# Side-chain swaps in a minibinder against a Bacillaceae cupin

The starting design is a helical minibinder of 92 residues that leans on its target, a cupin from Bacillaceae, mainly through helix 5, the end of helix 4 and the loop between them. Every structure and outcome described here is computed rather than measured.

Target sequence: MEIKSLSEYQEFSETSFKKQIIFQKQESVVFKLNFMPGQALPLHKHPGTQVYLLVLEGVGEVQLEEEKKKVTTGDVIHVDGDELFAFANTGDTKTSLYVFLNKIPDERYAKNI

Starting design: SREEQERIVREFLEKLRELLSQPNPDRDEVIRLIDEFVDKHPKAMDILAEMIKAMPKEERERIKKGLEKLFIDQAWYIDNVLIILSILAAAQ

The two are predicted to dock like this:
């Protein structure tokens, strides 16, 4: 069992967004993305994965392919890793995202028993 | 020193430009160049951002488009590429 406090994951930079790994297990990773105002995570894919994001603090704009949508603290977001995704801190305060990048090892784990 | 860091950034940008100008740029070579720079020279990142902001807009766009074309469809092992792209975008 591992327990960590997000208060330990508060690294921010004036130069670029920061990524801090919280957990790394086999085919999954949990990390925190930290954005000063105006910083962005560029358009990209995570092929073969499922991406789950929680807006921990602040506001911003997500982009999925050509569609853009505003998000705020407490919003949860799912993105299929085969699709293009971007995020920008469009606010005037710090924004942080809790990100879970997941690839289940076998569909049998997703079946009812 | 700042002078040494400016030289490191200039050499990095020259090599990056060179790799991206090839007809079919080698993705792994570009990743290695960027990873080596970001991991070995974290104190040079502010100078990189300054020099990117100071370069001609056309040159910034060429680098940005080159990286986007090469990496937009894959994010595994490209975290440092995404950092460089974010710095390029912020200079606009």
């Amino acid at each position: 069992m591992e327990i960590k406090s997000l208060s330990e994951y508060q690294e921010f930079s004036e130069t670029s967004f920061k990524k801090q790994i919280i957990f790394q297990k086999q085919e999954s990773v949990v990390f925190k993305l930290n954005f000063m105002p105006g910083q962005a995570l560029p358009l990209h894919k995570h092929p073969g994965t499922q991406v789950y994001l929680l807006v921990l603090e602040g506001v911003g704009e997500v982009q999925l392919e050509e569609e853009k949508k505003k998000v705020t603290t407490g919003d949860v977001i799912h993105v299929d890793g085969d699709e293009l995704f971007a995020f920008a801190n469009t606010g005037d305060t710090k924004t942080s995202l809790y990100v879970f990048l997941n690839k289940i090892p076998d569909e049998r784990y997703a079946k009812n028993i | 020193s700042r002078e040494e860091q400016e030289r490191i950034v200039r050499e990095f940008l020259e090599k990056l430009r060179e790799l991206l100008s090839q007809p079919n740029p080698d993705r792994d070579e570009v990743i290695r160049l960027i990873d080596e720079f970001v991991d070995k020279h974290p104190k040079a990142m502010d100078i990189l951002a300054e020099m990117i902001k100071a370069m001609p807009k056309e040159e910034r766009e060429r680098i940005k488009k080159g990286l986007e074309k090469l990496f937009i469809d894959q994010a595994w092992y490209i975290d440092n590429v995404l950092i460089i792209l974010s710095i390029l975008a912020a200079a606009q």

Along binder helix 5, L82, I83, L85, S86 and I87 cover a patch formed by target T15, S16, F17, P42 and H44, while D79 makes a salt bridge to target K19. Binder I72 and A75 form backbone hydrogen bonds with target K45, which also pairs with binder D73. Binder W76 rests against target T49 and L101, and binder D46 hydrogen-bonds to target T15.

Each trial alters the best design so far and is compared with it. Swaps always name binder residues.

## Trial 1: I72L, D73E and S86T

I72 touches target L43, L84 and the K45 backbone, D73 pairs with target K45, and S86 lies against target F17 and P42. With these swaps, the binder is predicted to hold the target less firmly. No reliable pose emerges, so the cause cannot be traced, and the starting design stays.

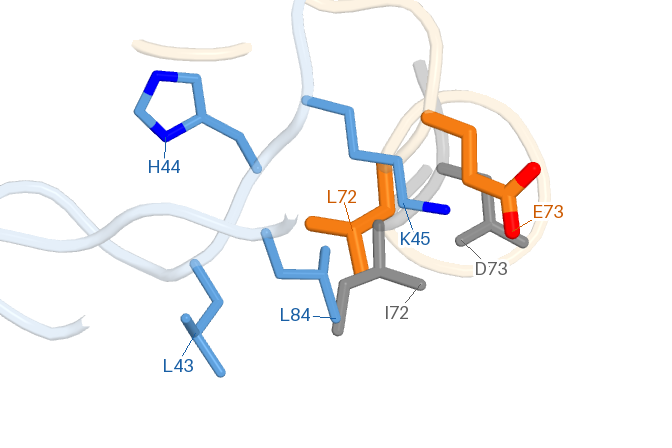
I72L and D73E near target L43, H44, K45 and L84, with old side chains gray, new ones orange and target residues blue. Here and below, any dashes link polar atoms that lie close in one sampled model; only those that persist from model to model count as bonds in the text.

## Trial 2: Q74E, A75P and D79Q

Q74 only grazes target K45 and P47, A75 meets target H44 and the K45 backbone, and D79 pairs with target K19. With all three replaced, predicted affinity falls, and the binder's placement is uncertain. Proline cannot donate a backbone hydrogen bond and glutamine has no charge, so either could contribute. The swaps are dropped.

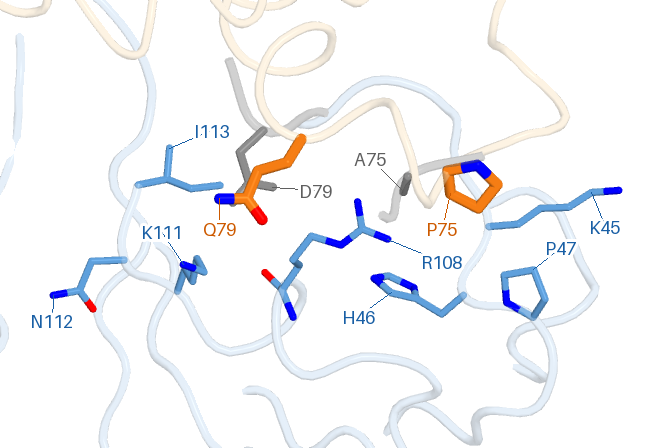
A75P and D79Q with target K45, H46, P47, R108, K111, N112 and I113.

## Trial 3: A89M

A89, in helix 5, has no lasting contact with the target. With A89M in place, the binder is expected to bind far better, and the swap is carried forward.

Methionine reaches target P42, probably adding nonpolar contact that alanine is too short to make. The interface also shifts: binder S86 gains a hydrogen bond to the target A40 backbone, binder A75 moves from target H44 to P47, and the backbone bonds to target K45 disappear.

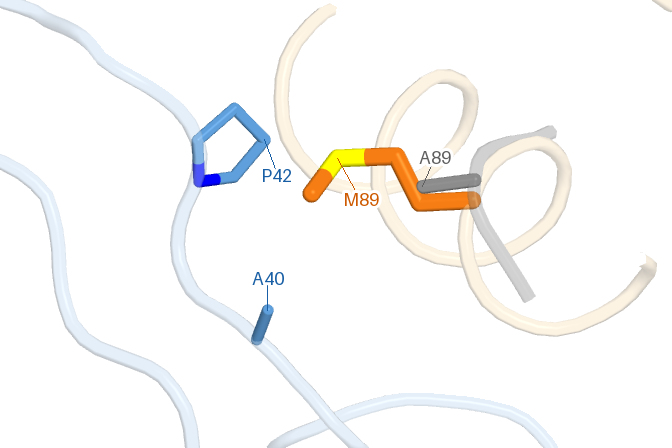
A89M beside target A40 and P42.

## Trial 4: L85I

L85, in helix 5, rests against target P42. The model gives essentially unaltered binding for L85I. Isoleucine keeps the contact, suggesting that either nonpolar shape serves here. Leucine is retained.

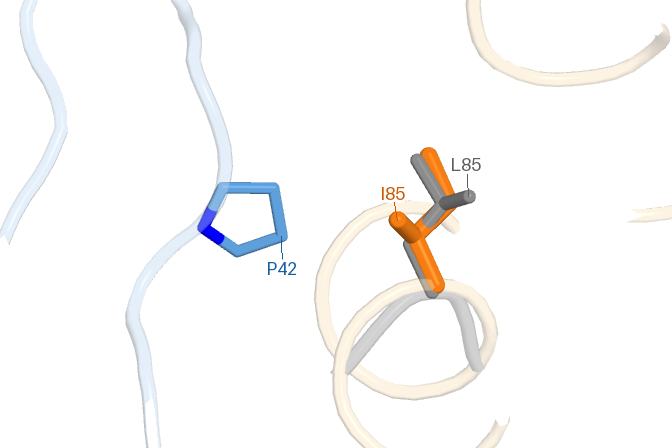
L85I beside target P42.

## Trial 5: W76Y

In the best design so far, loop residue W76 touches target H46, T49, L101, I104, P105 and Y109. With W76Y, predicted binding comes out weaker, so tryptophan stays.

Tyrosine hydrogen-bonds to the backbone of target H46 and P47 but loses target L101, I104 and Y109. The new bonds apparently cannot replace the broad nonpolar surface of the larger ring.

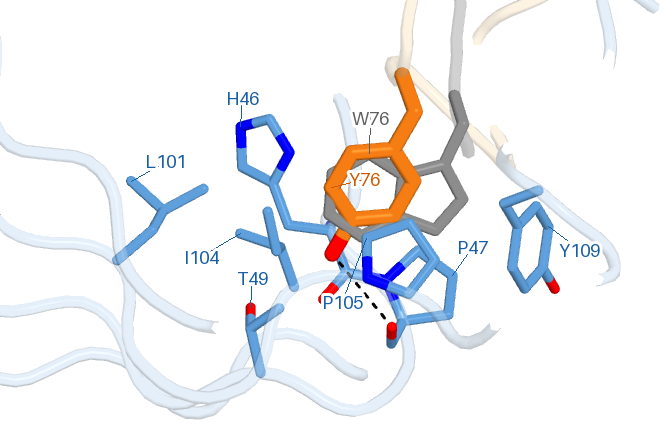
W76Y among target H46, P47, T49, L101, I104, P105 and Y109.

## Trial 6: I87V

I87, in helix 5, sits against target T15. With I87V, the modelled binder holds the target far less firmly, and the swap is discarded. Valine only brushes target T15 and S16, and binder S86 loses its bond to target A40. Being one carbon shorter probably leaves this side chain out of effective reach.

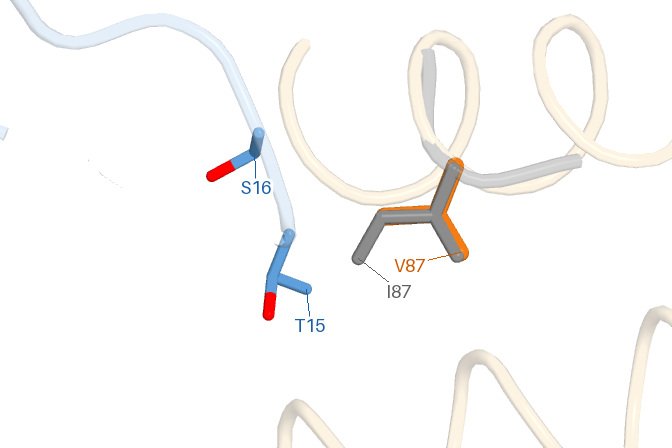
I87V beside target T15 and S16.

## Trial 7: I87N

The same isoleucine, lying against target T15, now becomes asparagine. Computed affinity falls steeply, with no dependable pose, and isoleucine remains. Taken with valine, this suggests the position needs both length and nonpolar character.

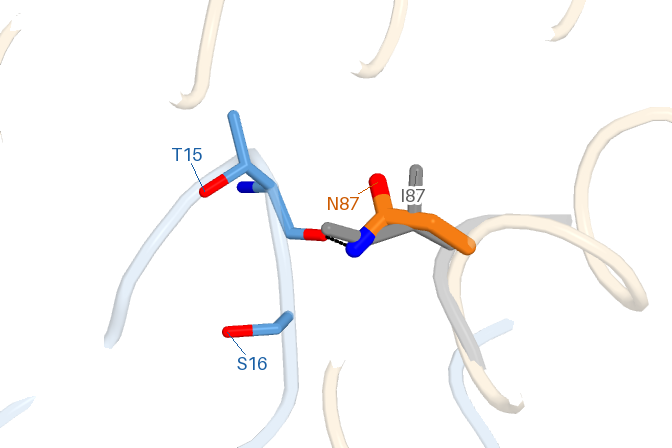
I87N with target T15 and S16.

## Trial 8: R17Q, A75E and L82Q

R17, in helix 1, makes no regular target contact; A75 touches target K45 and P47, and L82 touches target P42 and H44. With these swaps, the binder is expected to bind far worse, and the model cannot place it with confidence. Putting polar groups into close-fitting sites may be costly, but no single swap can be blamed. None is kept.

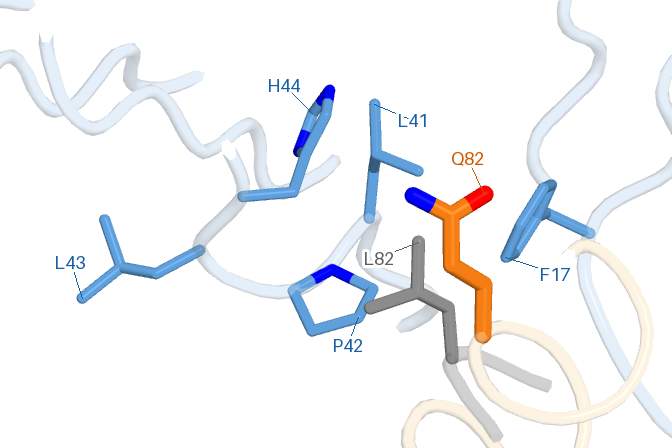
L82Q with target F17, L41, P42, L43 and H44.

## Trial 9: L82I

Here L82, against target P42 and H44, changes alone. The prediction for L82I is severely impaired binding, without a trustworthy pose, so leucine stays. Isoleucine is the same size but branches nearer the backbone, which suggests that shape matters more here than at position 85.

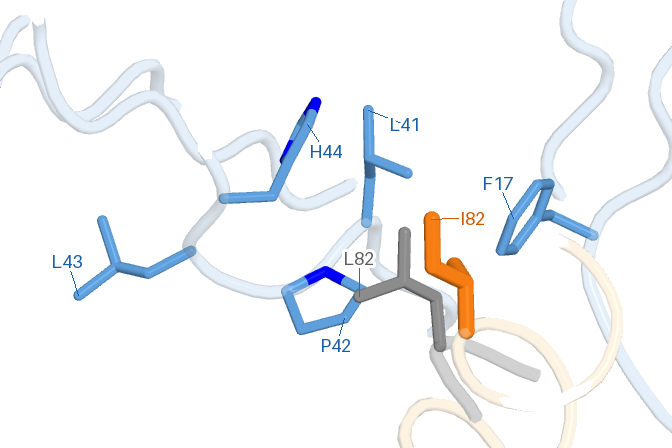
L82I with target F17, L41, P42, L43 and H44.

## Trial 10: A75M

A75 sits in the loop, close against target K45 and P47. With A75M, modelled binding comes out weaker, and alanine is retained. Methionine merely skims target K45 and H46, and binder S86 loses its bond to target A40. There may be too little room for a long side chain.

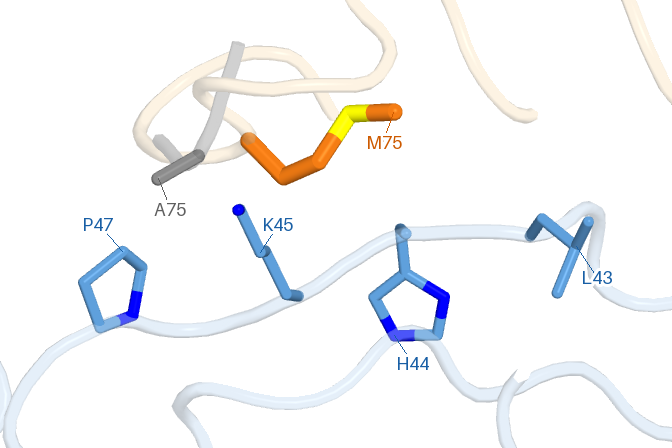
A75M near target L43, H44, K45 and P47.

## Trial 11: L82Y

Tyrosine replaces the leucine that meets target P42 and H44. The binder is predicted to hold the target far less firmly and finds no convincing pose. A rigid ring is probably too bulky for this spot, and the swap is set aside.

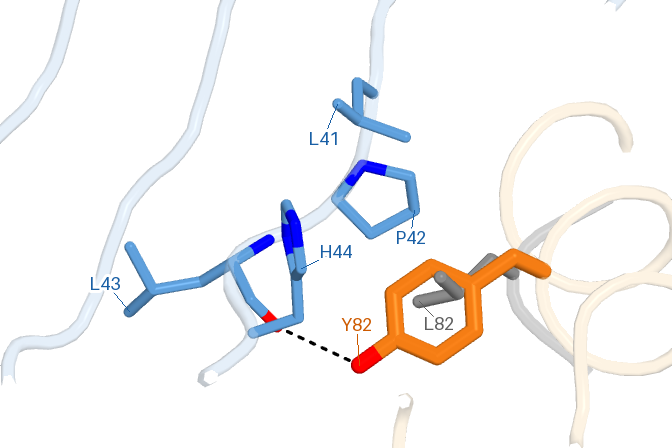
L82Y with target L41, P42, L43 and H44.

## Trial 12: R27K, I72G and L82Q

R27, in helix 2, has no persistent target contact; I72 touches target L84, and L82 touches target P42 and H44. With these swaps, predicted affinity drops sharply and the pose is unresolved, so none is adopted. L82Q is shared with trial 8 and is a suspect, though glycine also removes a side chain and can loosen a helix.

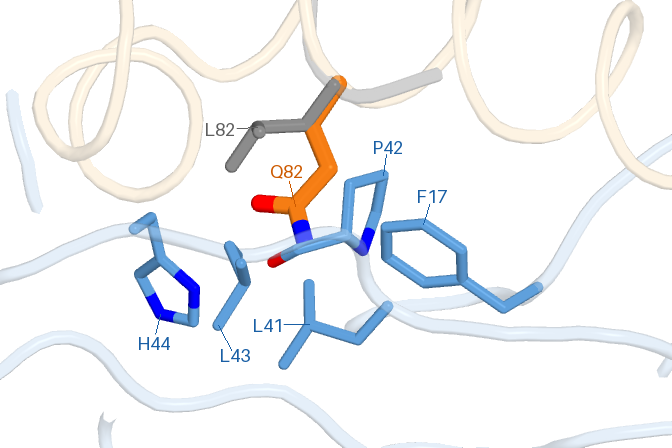
L82Q, with the variant laid onto the earlier design's pose, near target F17, L41, P42, L43 and H44.

## Trial 13: L82M

This trial puts methionine in place of L82, the neighbor of target P42 and H44. The binder is expected to bind worse, so leucine remains.

Methionine keeps both contacts and adds target L41, but binder A75 loses target P47, and binder Y77 loses target P105 and D106. A flexible chain seems to fit better than isoleucine or tyrosine, yet may seat the binder's loop less well than leucine does.

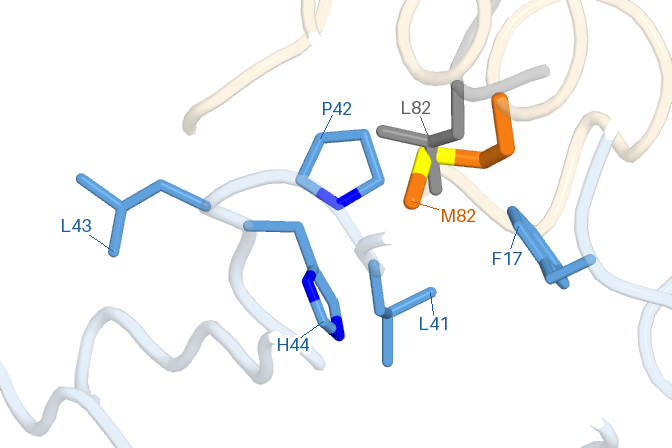
L82M among target F17, L41, P42, L43 and H44.

## Trial 14: I83V

I83, in helix 5, touches target S16, F17 and I113. The model gives improved binding for I83V, and this becomes the best design so far. Valine keeps only target F17, so the contacts do not explain the gain; perhaps the smaller side chain eases crowding.

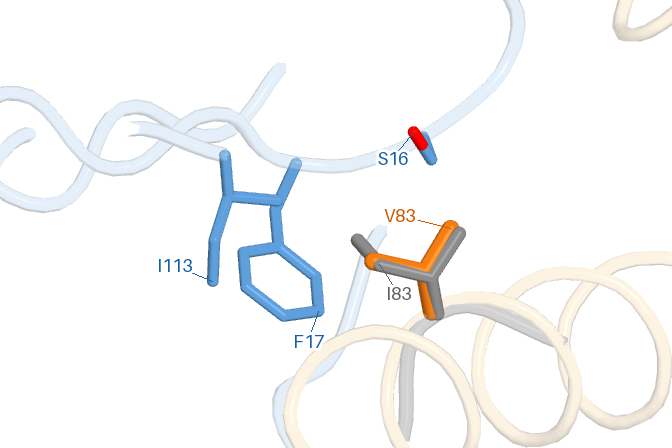
I83V near target S16, F17 and I113.

## Trial 15: I72Y, W76H and I87L

I72 meets target L84, W76 spans the target surface from H46 to Y109, and I87 meets target T15 and S16. With these swaps, computed binding comes out weaker, and they are dropped.

Tyrosine hardly reaches target L84, histidine only grazes target P47, and leucine keeps target T15. Losing the tryptophan's coverage is a plausible cause, as in trial 5, but it is not isolated here.

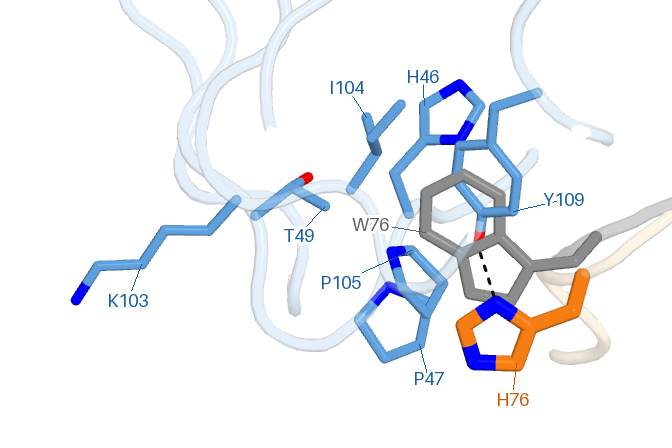
W76H near target H46, P47, T49, K103, I104, P105 and Y109.

## Trial 16: R27Y, R60K and F71V

R27 lies in helix 2, and R60 and F71 in helix 4; none keeps contact with the target. With these swaps, the binder is predicted to hold the target more firmly, and all three are carried forward.

Of the new residues, only V71 reaches the target, at H44. Binder W76 gains target P47 and binder Y77 gains target Y109, while binder S86 trades its bond to target A40 for contact with P42. The loop may be better seated, but the credit belongs to the set.

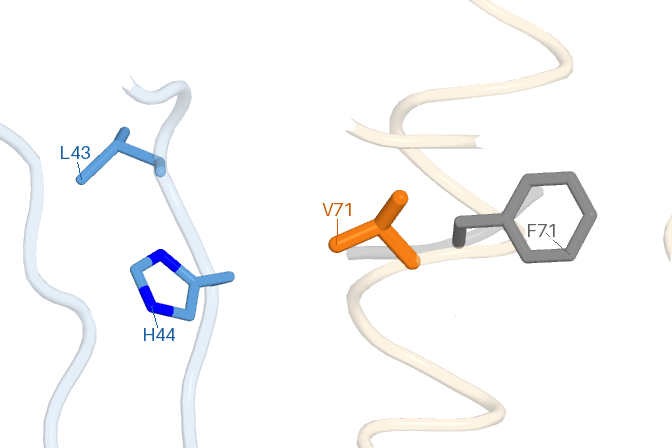
F71V beside target L43 and H44.

## Trial 17: V71F, Y77G and D79Q

V71 touches target H44. Y77 lies along target P105, D106, R108 and Y109, hydrogen-bonding to D106, and D79 pairs with target K19 and touches I113. With these swaps, predicted affinity falls a long way, and no reliable pose remains. A ring and a charge vanish together as phenylalanine returns, so their effects cannot be separated. The set is discarded.

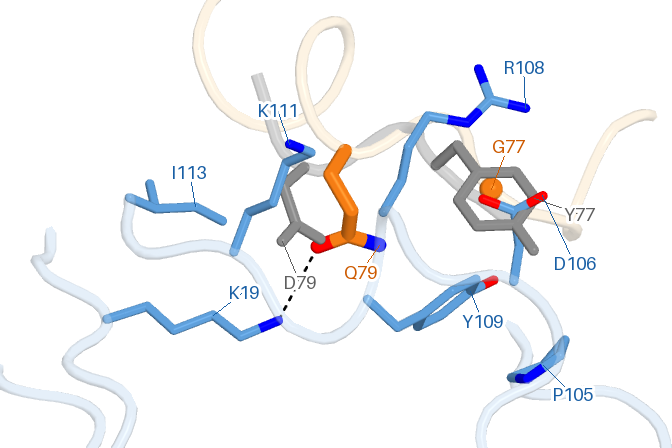
D79Q and Y77G with target K19, P105, D106, R108, Y109, K111 and I113.

## Trial 18: D79N

D79, the helix 5 partner of target K19 and I113, now changes alone. With D79N, the binder is expected to bind far worse, so aspartate stays. Asparagine keeps target I113 and hydrogen-bonds to the target K111 backbone, but the salt bridge is gone. Since the two side chains are nearly the same size, the negative charge is probably what matters.

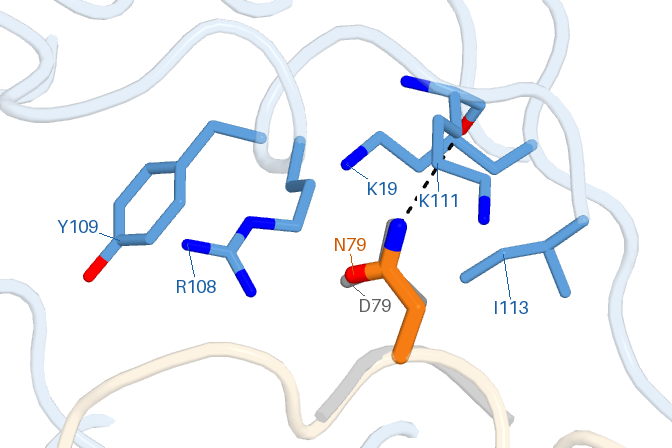
D79N among target K19, R108, Y109, K111 and I113.

## Trial 19: Y77T

Loop residue Y77 covers target P105, D106, R108 and Y109. The model gives impaired binding for Y77T, and tyrosine is kept. Threonine makes no lasting contact, binder W76 loses target P105 and Y109, and binder D79 loses target I113. The ring likely both grips the target and steadies its neighbors.

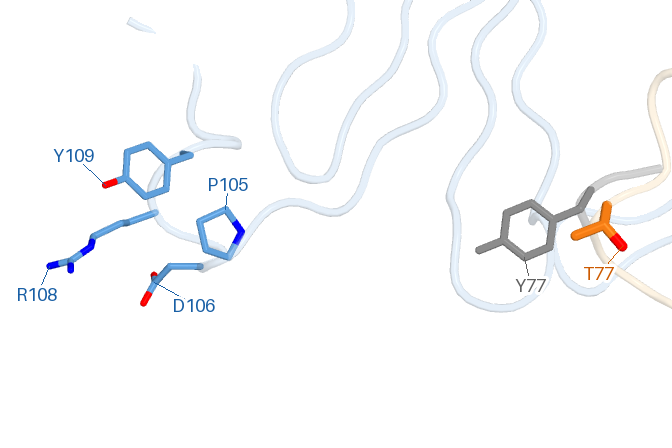
Y77T near target P105, D106, R108 and Y109.

## The resulting design

The best design overall comes from trial 16 and carries R27Y, R60K, F71V, I83V and A89M. It is predicted to bind far better than the start, with a confidently modelled interface.

Final design: SREEQERIVREFLEKLRELLSQPNPDYDEVIRLIDEFVDKHPKAMDILAEMIKAMPKEEKERIKKGLEKLVIDQAWYIDNVLVILSILMAAQ

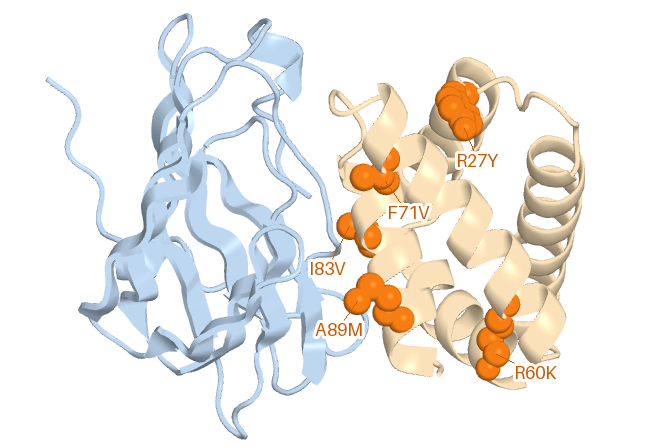
The whole final complex, with the target pale blue, the binder pale orange and the side chains that differ from the start as orange spheres.

## What this target wants from a binder

The predictions favor a closely fitted, mostly nonpolar helix 5. Around target P42, they prefer leucine at binder position 82 and methionine at 89, and accept leucine or isoleucine at 85. They favor valine at 83 against target F17, isoleucine at 87 against target T15 and S16, and a negatively charged aspartate at 79 opposite target K19.

In the preceding loop, they favor a small alanine at 75 beside target P47, then tryptophan at 76 and tyrosine at 77 to cover the region around target P105 and Y109. Valine at 71 is supported only as part of a combined change.

The predictions argue against shrinking those aromatic rings, enlarging 75, neutralizing 79, shortening 87 or making it polar, and reshaping 82, even with a residue as similar as isoleucine.